The target is the cold shock-like protein CspA from Pseudomonadota.

Target sequence: MPSGTVKWFNDAKGFGFIQPDGGGPDAFAHFSAIQAEGFKTLKEGARVEFELAEGAKGVMATNIRPSNDNTTSPPAPSSPAPETGL

Starting antibody Fv, numbered sequentially along each chain: VH: QVQLQQSGPRLVRPSQTLSLTCAISGDSDSNVIDEYSWIRQSPSRGLEWLGRTFYVLRWRDDYAVSVKSRITVNPDTSRNQFTLQLNSVTPEDTALYYCARESTDYSTGELTKSYWGQGTLVTVSS VL: QSALTQPASVSGSPGQSITISCTGTSSDGIRIDYVSWYQQHPDKAPKVLLYEVSKRLSGVSSRFSGSKSGNTASLTISGLQAEDQADYHCSSYDSGKLLVFGGGTKLTVL

Structure prediction before any mutation:
């Protein structure tokens, strides 16, 4: 199940982006996709679980919910260590 | 340079539909979310935001409560324009109507550009 | 009328600083952290100066600055100039994610 860290979220406009763990493109987050009662918002740096949907201009996060993994660190950069192949 | 050019009738009868068009010239940035809005202005109510539409995976709309039952904002990407349709107008809909486009950077969430049309004064009377 | 309250008018002399307030109510769910400021000269469309209280749109003079305290956002214009004479509007969002404008403030430069 994909997880990641909220990159930014404008709760007045109701949208933002999530940075998936392990790299890859940021996923769009709309407030209607947040699985929470009451005021649907995300805090920058929050840990979330979600599903990915692809669209014409990128990827969208759906079924967004809090993660219980207690990890607060942002994902490491996806750059690999230097390789010996070339 | 981006320009928003408005067109549409300046006189509309009560109970009819007000339709305005906003044509956009110039390029849009590739790393932004563009929001397309209509705002009106009158001496008695000042500036009044009517609604917006924007595209992320699909077109999404938000409309002011005061007009929600009567308003539609329609994008037309093939003509690089968007329209306002306001049904069942009354003299209280008399105002100077503006269209606007705001651009938000995908990566930072910051407003990068804001462009407004020249305004169209619409009178609703018999 | 509006959930955002502005003074009807403010005046100042060239070279002075002036401040225009924009007050919302928390009971209306006004998001004061998202206040934007607009300048409107006669017969022209509004132009965005600031967004998110204090962030300046590219190309806007540093003489325009913004702050907030409690439920009030403020626009400060330093080094007042004749061309600053205009109407100034604030906006923000309500709890339904809908944009709301203040009533506007006429700035006169004497």
């Amino acid at each position: 199940m994909p997880s990641g860290t909220v990159k930014w979220f404008n709760d007045a406009k109701g949208f933002g982006f999530i940075q998936p763990d392990g790299g890859g493109p940021d996923a769009f987050a709309h407030f209607s996709a947040i699985q929470a009662e009451g005021f649907k918002t995300l805090k920058e740096g929050a840990r979330v679980e979600f599903e990915l949907a692809e669209g014409a201009k990128g990827v969208m996060a759906t079924n967004i919910r809090p993660s219980n993994d207690n990890t607060t660190s942002p994902p490491a950069p996806s750059s690999p260590a230097p390789e010996t192949g070339l | 340079q981006v320009q928003l050019q408005q067109s549409g009738p300046r006189l509309v009868r009560p109970s009819q539909t007000l339709s305005l068009t906003c044509a956009i010239s110039g390029d849009s940035d590739s790393n932004v979310i563009d929001e397309y809005s209509w705002i009106r202005q009158s001496p008695s109510r000042g500036l009044e935001w009517l609604g917006r539409t924007f595209y992320v995976l699909r077109w999404r709309d938000d409309y002011a409560v005061s007009v929600k039952s009567r308003i539609t904002v329609n994008p037309d990407t093939s003509r690089n324009q968007f329209t306002l349709q306001l049904n069942s107008v009354t003299p209280e809909d008399t105002a100077l109507y503006y269209c606007a486009r705001e651009s938000t950077d995908y990566s930072t969430g910051e407003l990068t550009k804001s462009y407004w049309g020249q305004g169209t004064l619409v009178t609703v009377s018999s | 009328q509006s959930a955002l309250t502005q003074p009807a008018s403010v005046s100042g002399s060239p070279g002075q600083s002036i401040t225009i307030s924009c007050t919302g109510t928390s009971s209306d769910g006004i998001r004061i952290d998202y206040v934007s400021w607009y300048q409107q000269h006669p017969d022209k469309a509004p132009k965005v100066l600031l967004y998110e209280v204090s962030k300046r749109l590219s190309g806007v003079s540093s003489r325009f600055s913004g702050s907030k305290s409690g439920n009030t956002a403020s626009l400060t214009i330093s080094g007042l100039q004749a061309e600053d004479q205009a109407d100034y509007h604030c906006s923000s969002y309500d709890s339904g994610k809908l944009l709301v404008f203040g009533g506007g403030t006429k700035l006169t430069v004497l």

All structures and binding effects here are computed estimates that experiments would still have to confirm.

## Mutant 1: light-chain K97G

Light-chain K97G left predicted affinity about the same. In the starting template, this CDR-L3 lysine lay against target Ala12, Lys13, Gly14 and Phe31, whereas glycine only grazed Ala12. Since the whole side chain could go at no clear cost, its packing probably contributed little on balance. The template kept lysine.

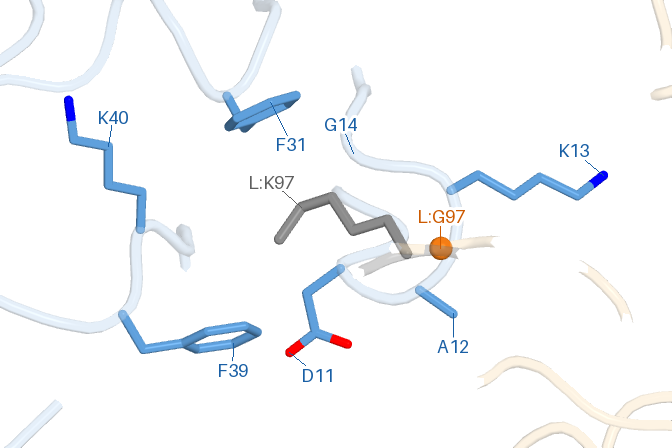
Light-chain K97G, with the old side chain in gray, the new residue in orange and target residues, including Ala12, Lys13 and Phe31, in blue. Only one of the repeated predictions is pictured each time, with dashes for its possible hydrogen bonds; the text counts only contacts that most of the models share.

## Mutant 2: light-chain R31N

With light-chain R31N, the Fv was expected to bind much like the template, and the edit was dropped. In CDR-L1, Arg31 had formed a salt bridge with target Asp11 and a hydrogen bond to its backbone. The shorter, neutral asparagine hardly reached Asp11 or Ala12, and light-chain Tyr34 also lost its hydrogen bond to Asp11. A new bond from light-chain Lys97 to the Asp11 backbone may have compensated.

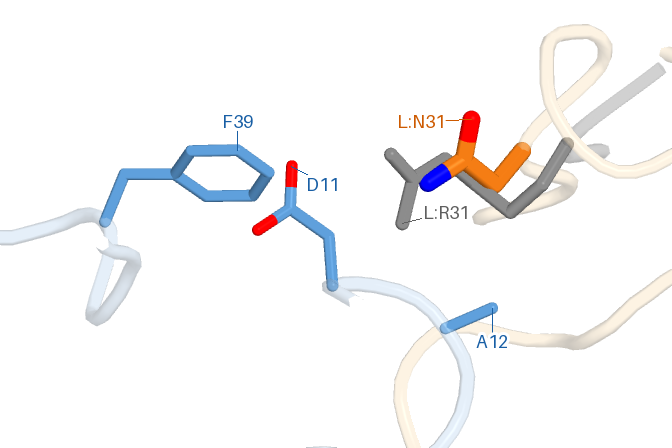
Light-chain R31N beside target Asp11, Ala12 and Phe39.

## Mutant 3: heavy-chain R60L

Heavy-chain R60L made no clear difference to predicted affinity. The CDR-H2 arginine had rested on target His30 and hydrogen-bonded to it, while leucine settled against Phe28 on the same strand. Hydrophobic packing apparently made up for the lost polar contact, and the template stayed as it was.

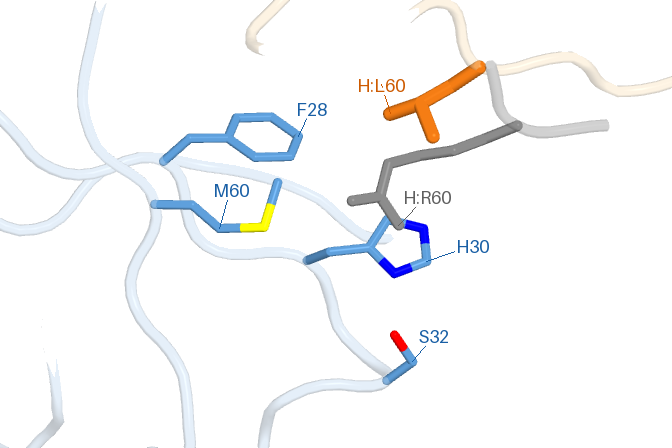
Heavy-chain R60L near target Phe28 and His30.

## Mutant 4: light-chain K97V

Predicted affinity held steady with light-chain K97V, which was not kept. Valine preserved the packing on target Ala12, Lys13 and Phe31 but not Gly14, and light-chain Tyr93 came away from Lys13. As with glycine, this suggested that the lysine's charge was doing little.

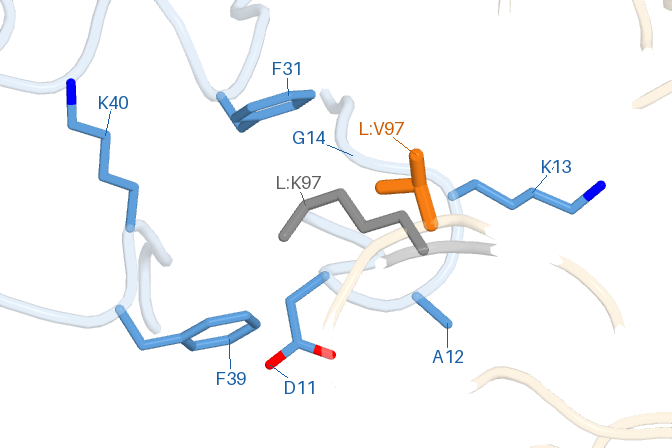
Light-chain K97V with target Ala12, Lys13, Gly14 and Phe31.

## Mutant 5: heavy-chain R60K

The heavy-chain R60K mutant was expected to be neither a stronger nor a weaker binder, so arginine stayed. Lysine retained the positive charge and the packing against target His30, but not the hydrogen bond. Together with the leucine result, this made that bond look dispensable.

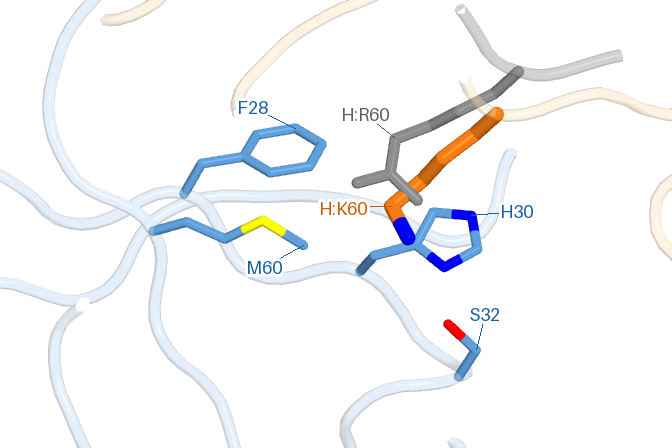
Heavy-chain R60K next to target Phe28 and His30.

## Mutant 6: heavy-chain G109D

Predicted affinity decreased with heavy-chain G109D, and the edit was discarded. The CDR-H3 glycine had only brushed target Trp8. Aspartate pressed against Trp8 and Asn10 and hydrogen-bonded to Asn10, but the binding pose shifted. Making room for a side chain may have cost more than the new contacts returned.

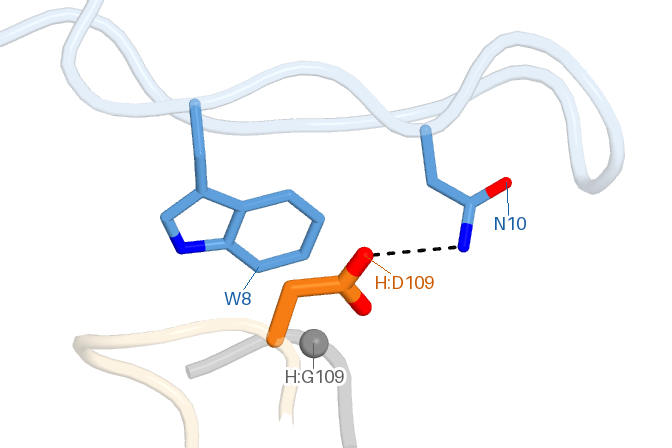
Heavy-chain G109D beside target Trp8 and Asn10.

## Mutant 7: light-chain Y93W

Light-chain Y93W was about neutral for predicted affinity. Tryptophan covered target Ala12 and Lys13, as the CDR-L3 tyrosine had. Nearby, light-chain Arg31 gained packing on target Phe39, while light-chain Lys97 lost its packing on Ala12. Either aromatic side chain seemed to suit this target loop, and the template retained tyrosine.

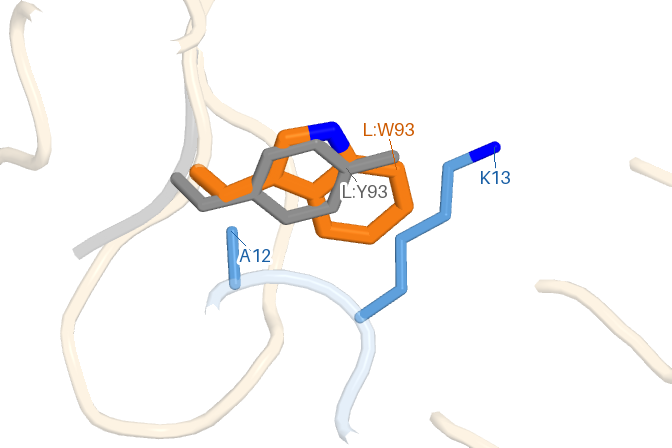
Light-chain Y93W with target Ala12 and Lys13.

## Mutant 8: light-chain K97R

Light-chain K97R increased predicted affinity, and this mutant became the template. Arginine kept lysine's packing on target Ala12, Gly14 and Phe31, exchanged Lys13 for Phe39, and added hydrogen bonds to the backbones of Asp11 and Lys40. Light-chain Tyr34 also moved its hydrogen bond from the Asp11 side chain to the backbone.

Both lysine and arginine are positive, so geometry was the likelier cause. Arginine's flat guanidinium group can donate hydrogen bonds in several directions, which probably let it bridge two target loops.

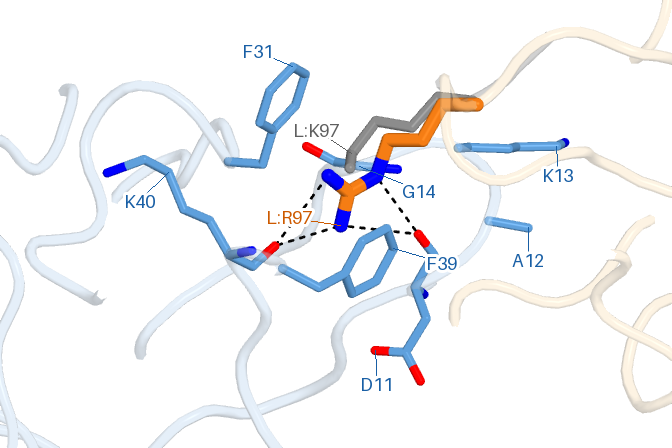
Light-chain K97R near target Asp11, Phe39 and Lys40, with the old binder laid onto the new pose.

## Mutant 9: light-chain R97T

Carrying light-chain R97T, the Fv was expected to be a weaker binder, so the template kept arginine. Threonine sat against target Ala12 and Lys13, without the bonds to the Asp11 and Lys40 backbones or the packing on Gly14, Phe31 and Phe39. Light-chain Arg31 picked up a bond to the Asp11 backbone, but that apparently could not replace the reach of Arg97.

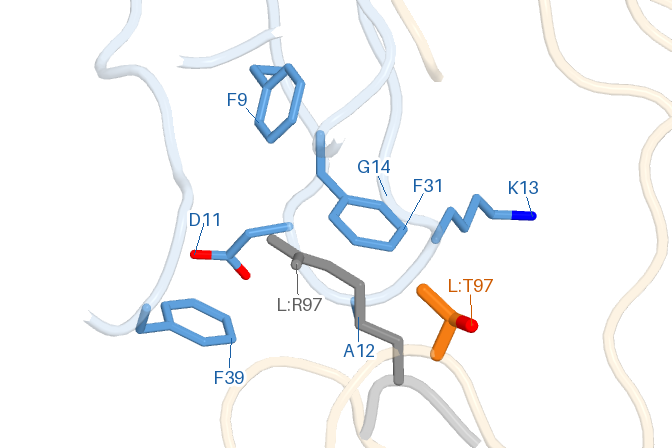
Light-chain R97T with target Asp11, Ala12, Lys13 and Phe39.

## Mutant 10: light-chain R97N

Light-chain R97N decreased predicted affinity and was set aside. Asparagine hydrogen-bonded to the backbones of target Asp11 and Ala12 and lay against Ala12 and Lys13. Unlike arginine, it did not extend to Phe31, Phe39 or Lys40, suggesting that bonding to the nearer loop alone was not enough.

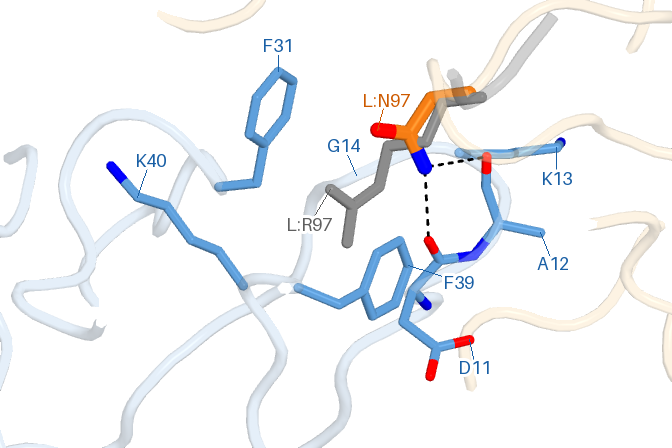
Light-chain R97N beside target Asp11, Ala12, Lys13 and Lys40.

## Mutant 11: heavy-chain Y106R

With heavy-chain Y106R, the Fv was expected to be a stronger binder, and the edit joined light-chain K97R in the template. Like the CDR-H3 tyrosine, arginine bonded through its own backbone to target Trp8 and rested on Phe17. It added a hydrogen bond to the backbone of target Lys57, while heavy-chain Thr104 gained packing on Trp8. A flexible side chain may have fitted this aromatic surface more easily than a rigid ring, though the contacts did not show which change mattered.

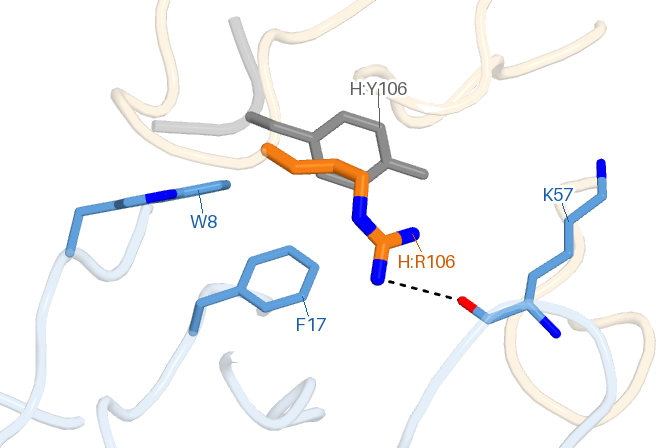
Heavy-chain Y106R with target Trp8, Phe17 and Lys57.

## Mutant 12: heavy-chain G109N

Heavy-chain G109N brought a decrease in predicted affinity and was not carried forward. Asparagine leaned on target Trp8, which glycine had scarcely met. Meanwhile, heavy-chain Glu102 lost its salt bridge to target Lys13, and heavy-chain Thr104 lost both its bond to Lys13 and its packing on Trp8. Because neutral asparagine and charged aspartate both fared poorly, the loop probably needed glycine's small size or backbone freedom.

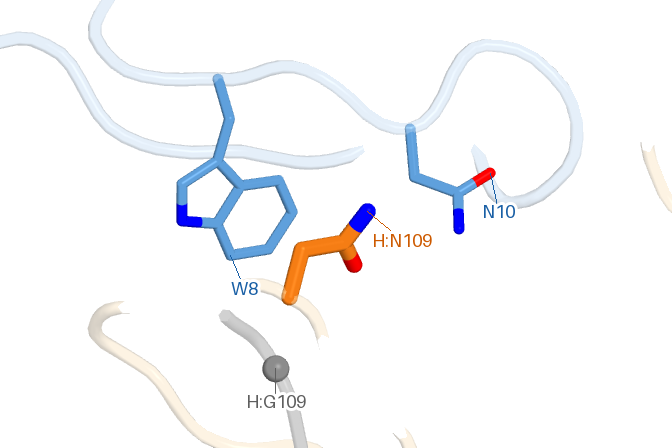
Heavy-chain G109N next to target Trp8 and Asn10.

## Mutant 13: light-chain R31Y

Predicted affinity was essentially unchanged by light-chain R31Y, and arginine remained. Tyrosine gave up the salt bridge to target Asp11, bonded to that residue's backbone instead, and spread across Asp11, Ala12, Phe39 and Pro82. With asparagine also tolerated here, neither charge nor broader contact seemed decisive.

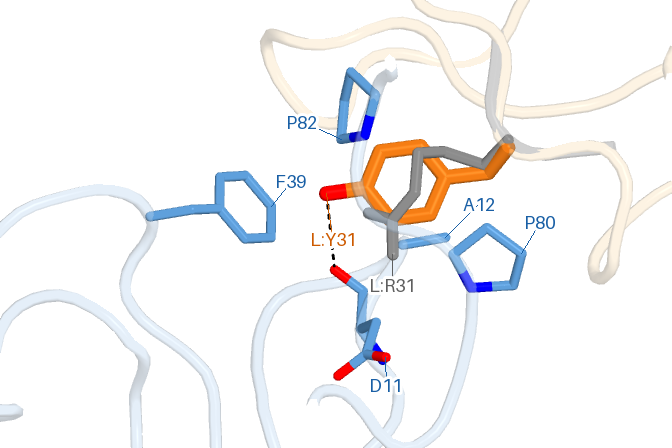
Light-chain R31Y near target Asp11, Ala12, Phe39 and Pro82, with the old binder overlaid on the new pose.

## Mutant 14: light-chain R97N

Light-chain R97N, now made in the template carrying heavy-chain Arg106, again decreased predicted affinity. Of arginine's contacts, asparagine kept only the packing on target Ala12, and light-chain Tyr34 switched its bond from the backbone of target Asp11 to the side chain. The preference for arginine thus held in both backgrounds, and it stayed.

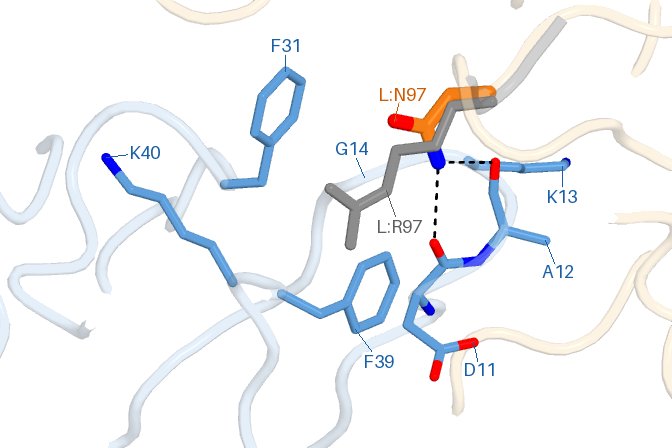
Light-chain R97N with target Asp11, Ala12, Phe31 and Phe39.

## Mutant 15: light-chain S95T

The light-chain S95T mutant was expected to bind about as well as the template and did not replace it. Serine and threonine alike only skimmed target Phe39 from CDR-L3, leaving the extra methyl group little to do. Elsewhere, heavy-chain Arg60 moved from target His30 to Phe28, heavy-chain Leu57 gained contact with target Gly58, and heavy-chain Arg106 lost its bond to target Lys57, with no clear net effect.

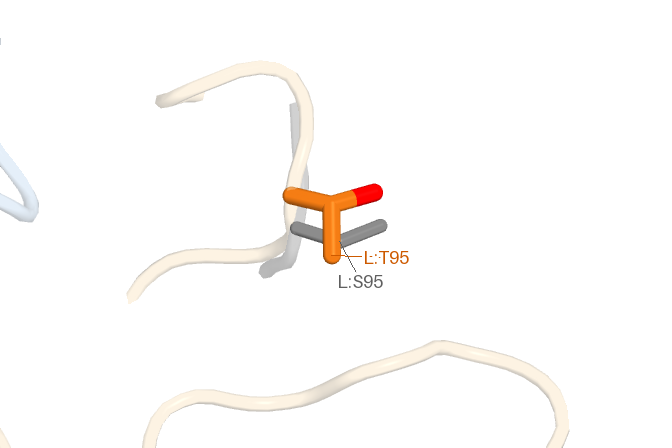
Light-chain S95T, with no target residue close enough to be drawn.

## Mutant 16: heavy-chain R106E

Heavy-chain R106E left predicted affinity roughly level, so the template kept arginine. Glutamate preserved the backbone hydrogen bond to target Trp8 and the packing on Phe17, but lost the bond to Lys57. Tolerance of a charge reversal argued that neither positive charge nor the Lys57 bond explained arginine's advantage over tyrosine. A flexible, nonaromatic side chain was the more plausible common feature.

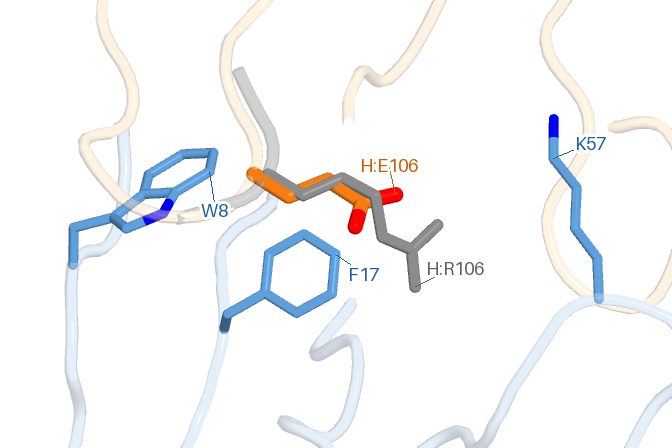
Heavy-chain R106E beside target Trp8, Phe17 and Lys57.

## Mutant 17: heavy-chain R60Y

Predicted affinity increased with heavy-chain R60Y, which entered the template. Arginine had by now been lying against target His30 and Met60, whereas tyrosine engaged Phe28 and His30 together. Heavy-chain Leu57 also gained packing on target Gly58 and Val59, although heavy-chain Arg106 lost its bond to the backbone of target Lys57.

In the starting background, leucine had packed only against Phe28 and lysine only against His30. An aromatic ring broad enough to meet both may have made the difference.

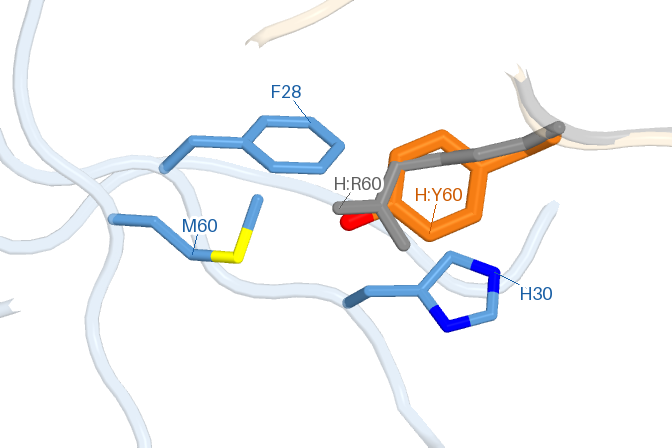
Heavy-chain R60Y near target Phe28, His30 and Met60, with the old binder superimposed on the new pose.

## Mutant 18: heavy-chain R58S

Heavy-chain R58S had no clear effect on predicted affinity and was not adopted. This CDR-H2 arginine had made only glancing contact with target Ser32, and serine had no lasting contact with the target. There was probably little to lose at the rim of the interface.

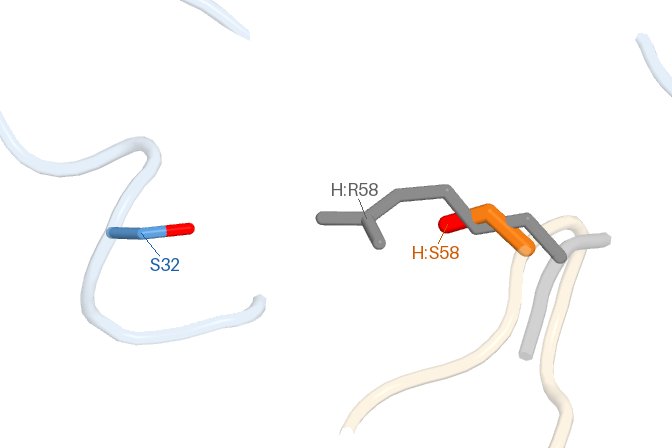
Heavy-chain R58S with target Ser32.

## The final design and what CspA favors

The best design was mutant 17, combining heavy-chain R60Y/Y106R with light-chain K97R. It was expected to be a far stronger binder than the starting Fv, and its interface was modelled with confidence.

Final sequences: VH: QVQLQQSGPRLVRPSQTLSLTCAISGDSDSNVIDEYSWIRQSPSRGLEWLGRTFYVLRWYDDYAVSVKSRITVNPDTSRNQFTLQLNSVTPEDTALYYCARESTDRSTGELTKSYWGQGTLVTVSS VL: QSALTQPASVSGSPGQSITISCTGTSSDGIRIDYVSWYQQHPDKAPKVLLYEVSKRLSGVSSRFSGSKSGNTASLTISGLQAEDQADYHCSSYDSGRLLVFGGGTKLTVL

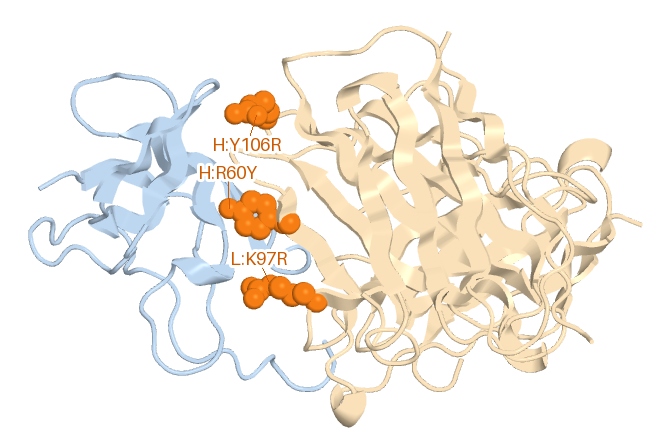
The whole final complex, with the target in pale blue, the binder in pale orange and the side chains that differ from the start as orange spheres.

The predictions favor a binder that covers CspA's aromatic strands with hydrophobic and aromatic side chains. Heavy-chain Ile33, Phe54 and Val56 together covered target Phe15, Phe17 and Phe28, while heavy-chain Leu57 lay along target Gly55 and Gly58 to Met60. Tyrosine was preferred at heavy-chain position 60, across target Phe28 and His30. At heavy-chain position 106, flexible arginine or glutamate served about equally, resting on target Phe17 while the backbone bonded to Trp8.

On the target's loops, the predictions favor well-placed polar groups. Heavy-chain Glu35, Arg52, Glu102 and Thr104 held target Lys13, and light-chain Tyr34 bonded to target Asp11, though none of these positions was varied. Light-chain position 97 did best with arginine, linking the backbones of target Asp11 and Lys40. Light-chain positions 31, 93 and 95 and heavy-chain position 58 tolerated the edits tried.

The predictions argue against swapping light-chain Arg97 for a short polar residue, and against putting aspartate or asparagine in place of heavy-chain Gly109, where extra local contact came with disruption elsewhere and lower predicted affinity.